Interviewer: The target is a bacterial dinitrogenase iron-molybdenum cofactor biosynthesis domain-containing protein: MKLCIPTTSDEGLAAPVSGHFGRAPFYSFVDTESGAVDAVPNPGHEAVHPPDLVLGHTPGAVAVRGMGRGAYRRLSERGVRVLATGERDVESTLRAYRAGELKELDESELHAGGHH

The starting binder is an antibody Fv, with heavy chain (HC) and light chain (LC) each numbered sequentially: VH: EVKLHQSGAELVNPGASVKISCKAPGYTSTNFLIEWVKQRPGHGLEWIGEIYQALGLINYNEKFKDKATFTADTSSNTAYMQLSSLTSDDSAVYYCAKITRNYWGQGTTVTVSS VL: DIELTQSPSSMYASLGERVTITCKASQDIREFLNWFQQKPGKSPKTLIYHTEYKADGVPSRFSGSGSGQDYSLIISSLEFEDMGIYYCLQKASKEKTFGGGTKLELK

Folding the sequences together gives this model.
Amino acid sequence: MKLCIPTTSDEGLAAPVSGHFGRAPFYSFVDTESGAVDAVPNPGHEAVHPPDLVLGHTPGAVAVRGMGRGAYRRLSERGVRVLATGERDVESTLRAYRAGELKELDESELHAGGHH
Amino acid sequence: EVKLHQSGAELVNPGASVKISCKAPGYTSTNFLIEWVKQRPGHGLEWIGEIYQALGLINYNEKFKDKATFTADTSSNTAYMQLSSLTSDDSAVYYCAKITRNYWGQGTTVTVSS
Amino acid sequence: DIELTQSPSSMYASLGERVTITCKASQDIREFLNWFQQKPGKSPKTLIYHTEYKADGVPSRFSGSGSGQDYSLIISSLEFEDMGIYYCLQKASKEKTFGGGTKLELK
């Protein structure tokens, strides 16, 4: 299965998790069986909306520190699982995923915007 | 580092077309974002546009939308830019790049004769 | 279109000096800003992507910062090889734009 993680670099397993989904410099796609990583750059927000960029790479799940409600809905409608990661990098996120330790987010846990 | 390799210099007549190639030796992936950049002698850089083959994404700078056409050949990992209806204002060095990865082509000089 | 104004347009600096080059956008570009270096007769080279992240192989003396409309490239200690022209590029819109460039010359 392909797991998408927003990252601040294209360094593979060592790439740090980005605190932002939509403004992440890269999206790292990890094969959860082999551990192989393919990172793609964010071409810019208006060039393609981030959830549509991610969907174009056909992940089964995304692991994020946070996400907007619009992006969540767009991914969920296409059958992509949305998971929370508190991990530092791709490797530790993958390890937590394999251990079943990543919590699924639901819409009630996401930012509505406008408050902080 | 893997470099982008561009086709050679072109000397052409006004009104002609040219097609510049941009190949990534050692890469066979179609997931690369390729951007095209123009630089006239003594001038700065101008962004022409981009192609991201895996997403079917092509964006042009409005100034170049009737001048440049992007294509790609996935079997050879080669991107192309065709410039049409050439005038003296099109005389420049043209670069292809994977800007975020610091992969830039060596540049292709196009000279439009008088 | 989003316009980028680079300052200064040119400057002289001494070896070892801290150099700051700025790029001001006509609107908020949400940190979608890259920095490039072009040495005479060479292709451009990416230095910084997404405001603060160094591209592969870029020396530690280069750094970037900024938010909103205001962005900076910093060279902490100028070296002889840093001579050239520096450009910013915004990637916040579909139509990306370069700044006008900053020529950096050694004194």

How does it sit?

Designer: Every structure and outcome here is computed, and nothing is measured. HC Y52 and L55 meet the target's helical residues L53, G56 and H57, while HC R101 forms a salt bridge with target D10. LC Y49, H50 and Y53 gather around target P25, and LC F32 lies against target R23, G44 and H45.

Interviewer: The first step combines HC L55R and LC Y49S. Is the variant predicted to hold on as well as the start?

Designer: No, far less well. HC L55 rests against target L53 and G56, while LC Y49 covers P25 and F26 and hydrogen-bonds to the T8 backbone. The variant has no reliable pose, and either substitution could be responsible. The start remains the template, our best design so far.

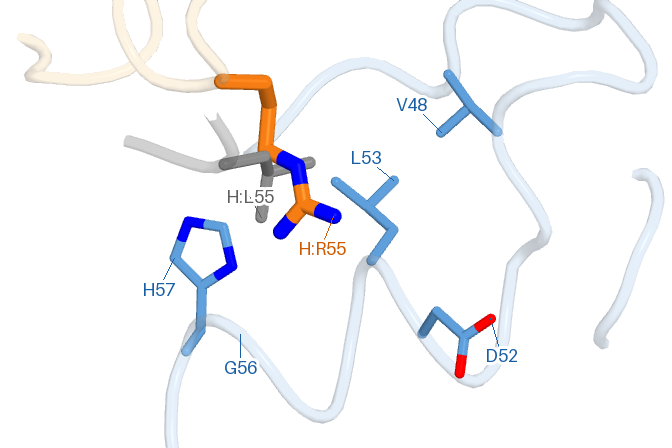
HC L55R near target L53, G56 and H57, with the old side chain gray, the new one orange and target residues blue. In every panel, a dashed line is a polar contact in that particular model; a bond that most other predictions lack is treated as absent in the text.

Interviewer: Is HC Y52K a predicted gain or loss?

Designer: A large loss. The tyrosine hydrogen-bonds to target H57, and with lysine the binder cannot be placed confidently. A flexible, charged chain may be a poor replacement for a ring that holds its hydroxyl in position.

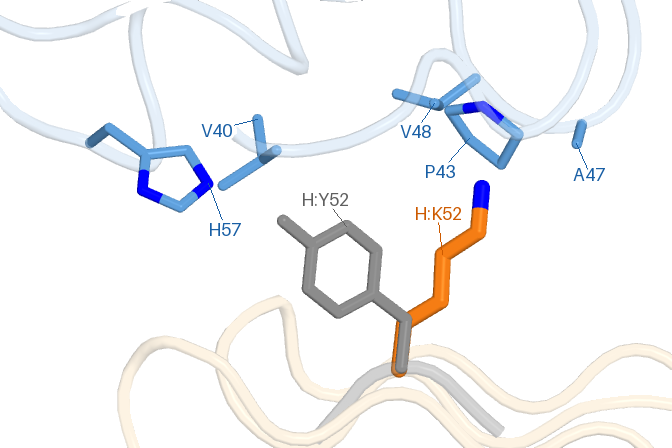
HC Y52K laid onto the template's pose, near target V40, P43 and H57.

Interviewer: Relative to the template, would LC Y49W be expected to raise or lower binding?

Designer: Lower it sharply, leaving the pose uncertain. Tryptophan stays aromatic, but it is bulkier and lacks the hydroxyl that reaches the target's T8 backbone. Either difference could matter.

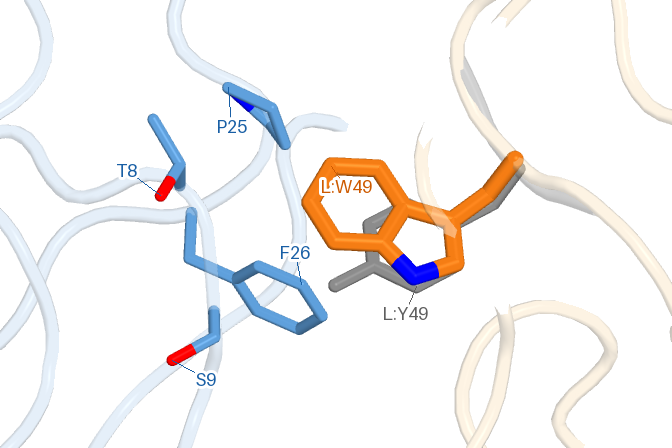
LC Y49W laid onto the template's pose, near target T8, P25 and F26.

Interviewer: Does HC Y52R raise, lower or preserve predicted binding?

Designer: It lowers it greatly, with no dependable pose. Arginine can donate hydrogen bonds, yet fares like lysine. I infer that the site beside target H57 prefers tyrosine's shape or dislikes positive charge.

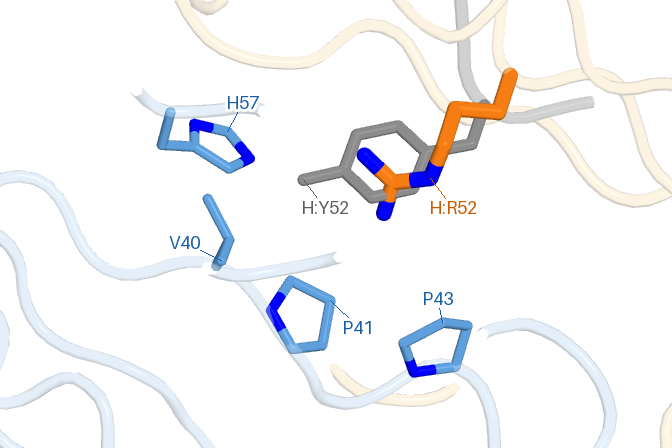
HC Y52R laid onto the template's pose, near target V40, P41, P43 and H57.

Interviewer: With LC E31Q and A92P, is the modelled hold as good as before?

Designer: No, it is much weaker, and the pose is unresolved. Glutamine removes the charge behind LC E31's salt bridge with target R23. LC A92 only grazes target E46, but proline could distort its loop. This step cannot separate those effects.

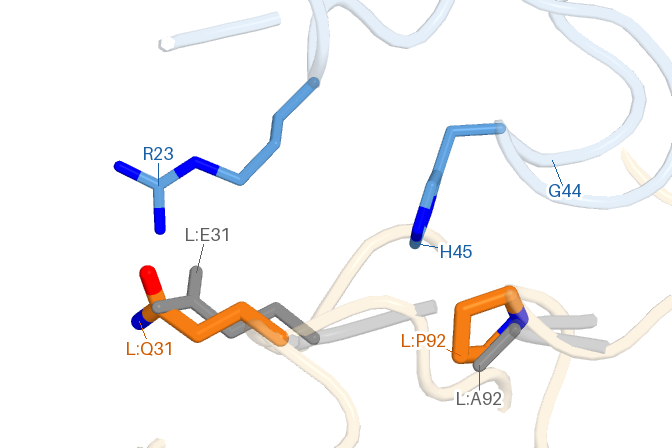
LC A92P and E31Q near target R23, G44 and H45.

Interviewer: Is LC Y49F a gain or a loss?

Designer: A large predicted loss, without a trustworthy pose. Phenylalanine keeps the ring and drops only the hydroxyl. Together with the tryptophan result, that suggests this framework residue's hydrogen bond to the target's T8 backbone is important.

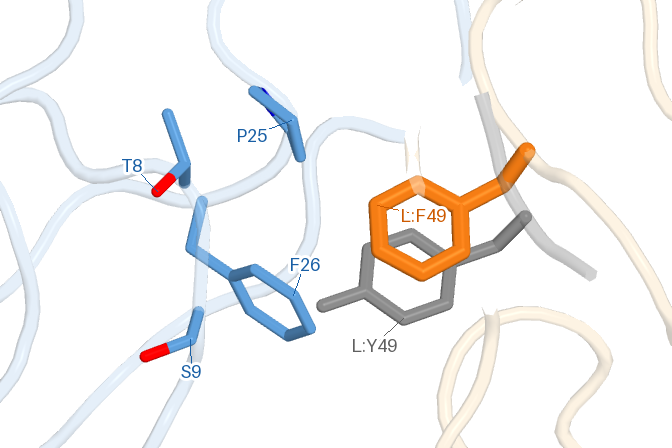
LC Y49F near target T8, P25 and F26.

Interviewer: Would LC K91Y be expected to raise or lower binding?

Designer: Raise it, so it enters the template. Lysine only skims the target loop from N42 to H45, whereas tyrosine settles against P43 and G44. A flat ring plausibly suits the proline and the exposed glycine backbone. The gain comes even though LC H50 stops leaning on target R23 and LC K94 leaves E46.

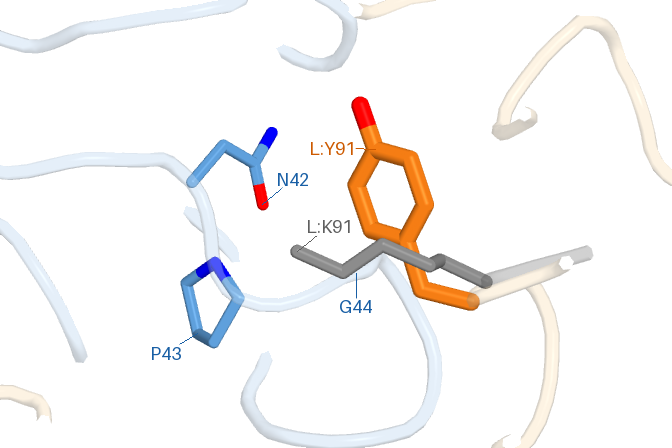
LC K91Y near target N42, P43 and G44.

Interviewer: What does HC L55S do to predicted binding?

Designer: It lowers it greatly, and no convincing pose emerges. In this template, leucine nestles against target V48, L53 and G56. Serine is probably too small and polar to cover that hydrophobic patch.

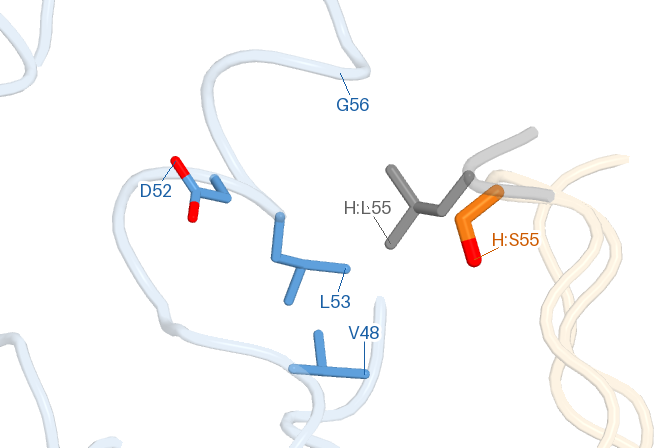
HC L55S near target V48, L53 and G56.

Interviewer: Is the LC Y91W variant predicted to hold on as well as the template?

Designer: No, far less well. Tyrosine fits against target P43 and G44, and the larger indole may crowd them. With the variant's pose in doubt, that remains an inference.

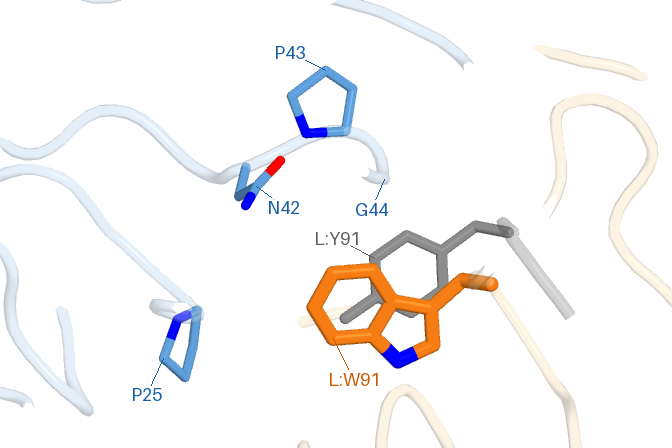
LC Y91W near target P25, N42, P43 and G44.

Interviewer: Is HC L55I with LC Y49S a gain or a loss?

Designer: A large predicted loss, with no secure placement. Isoleucine changes the branching beside target V48, L53 and G56, while serine removes the ring over P25 and F26. The other substitutions at LC 49 make serine a likely culprit, so this says little about isoleucine.

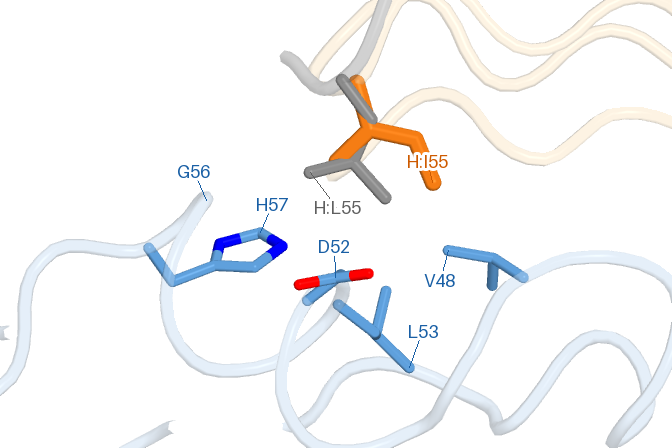
HC L55I near target V48, L53 and G56.

Interviewer: Would HC L57F be expected to raise or lower binding?

Designer: Neither; it comes out about the same. Leucine just brushes target A47, while phenylalanine lies against H45 and V48. The contacts do not explain why that brings no gain, and the template keeps leucine.

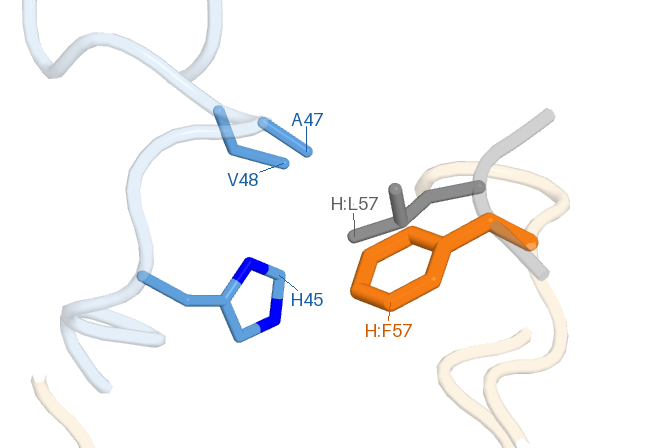
HC L57F near target H45, A47 and V48.

Interviewer: Does HC F32Y raise, lower or preserve predicted binding?

Designer: It raises it, and joins the template. Phenylalanine has no consistent contact with the target. Tyrosine hydrogen-bonds to target D38 and rests against D38, V40 and H57. The added hydroxyl suits a carboxylate and may anchor the ring there.

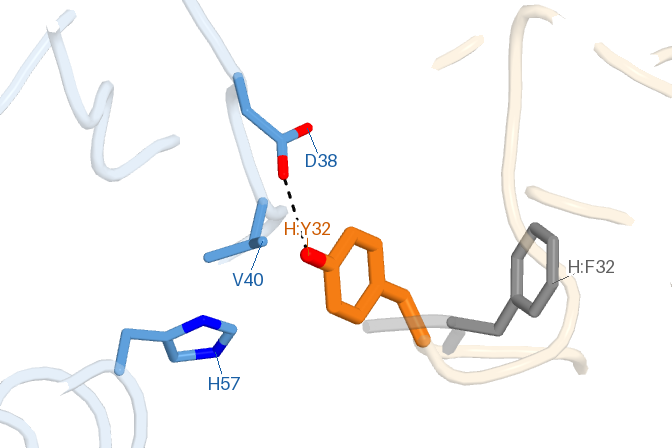
HC F32Y near target D38, V40 and H57.

Interviewer: With LC R30L and A92S, is the modelled hold as good as before?

Designer: Yes, and even better, so both are carried forward. Leucine keeps the contact that arginine makes with target H45. LC 92 goes from glancing off H45 and E46 to a backbone-to-backbone hydrogen bond with E46, while HC L33 loses touch with P41. The new bond does not use serine's hydroxyl, so it may reflect a loop shift. Neither substitution can take the credit alone.

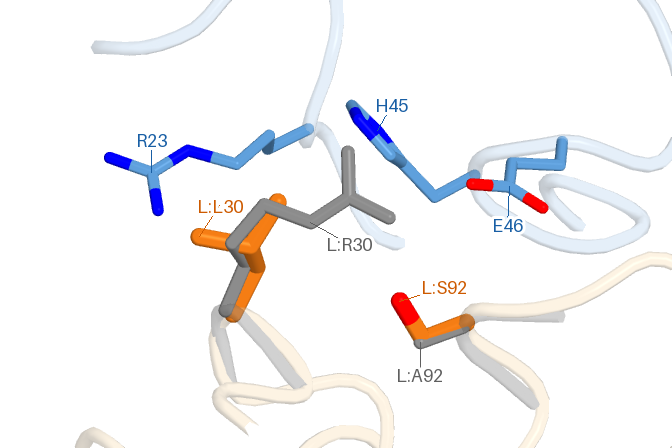
LC R30L and A92S near target R23, H45 and E46.

Interviewer: Is LC Y53D with Y91M a gain or a loss?

Designer: A large predicted loss, with the pose unsettled. LC Y53 covers target T8 and P25. LC Y91 now lies against G44 and shares a backbone hydrogen bond with H45. Losing either ring could hurt, as could putting a charge against P25.

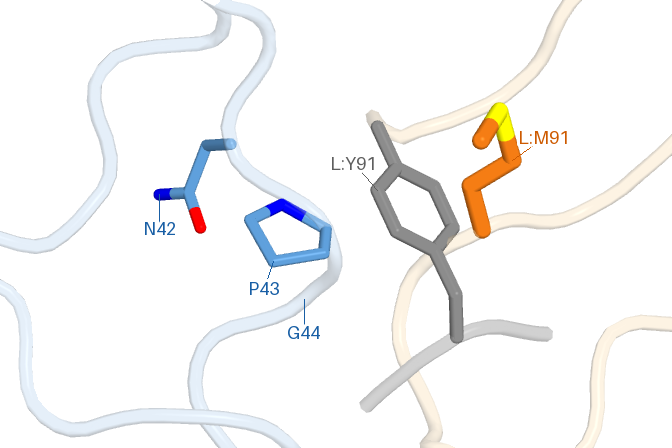
LC Y91M near target N42, P43 and G44.

Interviewer: Would HC T100H be expected to raise or lower binding?

Designer: Raise it, and the template takes it up. Threonine touches target F26 and P41, whereas histidine keeps only P41, which HC L33 also regains. The backbone hydrogen bonds from LC Y91 and S92 to target H45 and E46 disappear. The imidazole may fit well against proline, but the contacts alone do not explain the gain.

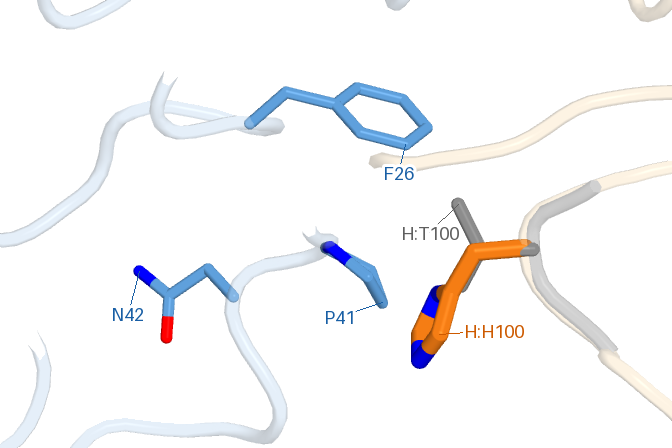
HC T100H near target F26, P41 and N42.

Interviewer: What does HC H100S do to predicted binding?

Designer: It lowers it, so histidine stays. Serine touches target F26 instead of P41, and HC Y52 no longer presses against H57. Both threonine and serine reach F26 yet trail histidine, suggesting that a larger side chain against P41 matters more.

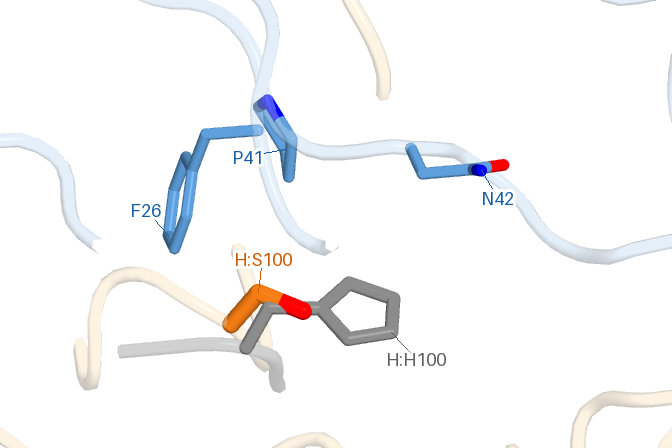
HC H100S near target F26, P41 and N42.

Interviewer: Which design comes out best overall?

Designer: The one carrying HC F32Y and T100H with LC R30L, K91Y and A92S. Its interface is confidently modelled, and it is predicted to bind far better than the start: VH: EVKLHQSGAELVNPGASVKISCKAPGYTSTNYLIEWVKQRPGHGLEWIGEIYQALGLINYNEKFKDKATFTADTSSNTAYMQLSSLTSDDSAVYYCAKIHRNYWGQGTTVTVSS VL: DIELTQSPSSMYASLGERVTITCKASQDILEFLNWFQQKPGKSPKTLIYHTEYKADGVPSRFSGSGSGQDYSLIISSLEFEDMGIYYCLQYSSKEKTFGGGTKLELK

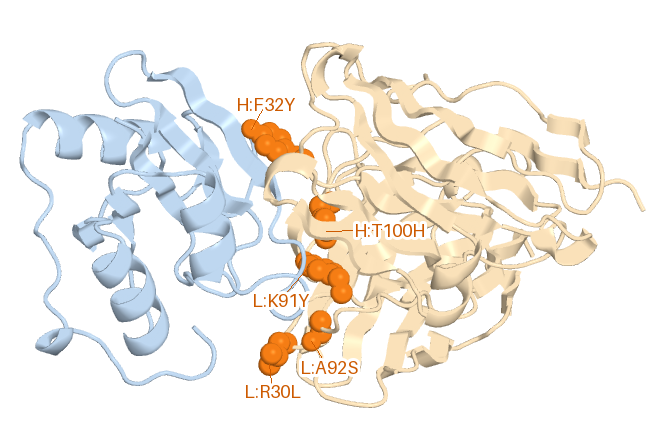
The final complex, with the target pale blue, the binder pale orange and side chains that differ from the start as orange spheres.

Interviewer: What does this target want from a binder?

Designer: The predictions favor tyrosines whose hydroxyls find partners: LC 49 with the target's T8 backbone, HC 52 with H57 and HC 32 with D38. They also favor rings against the target's prolines, with tyrosine at LC 91 by P43 and histidine at HC 100 by P41, and leucine at HC 55 over the helical patch at L53 and G56.

HC R101's salt bridge with target D10 and the contacts of LC F32, H50 and Y53 persist, though none is tested alone. LC L30 and S92 are favored as a pair, and HC 57 tolerates leucine or phenylalanine.

The predictions argue against positive charge at HC 52, serine at HC 55 or 100, tryptophan at LC 49 or 91, and removing the hydroxyl at LC 49.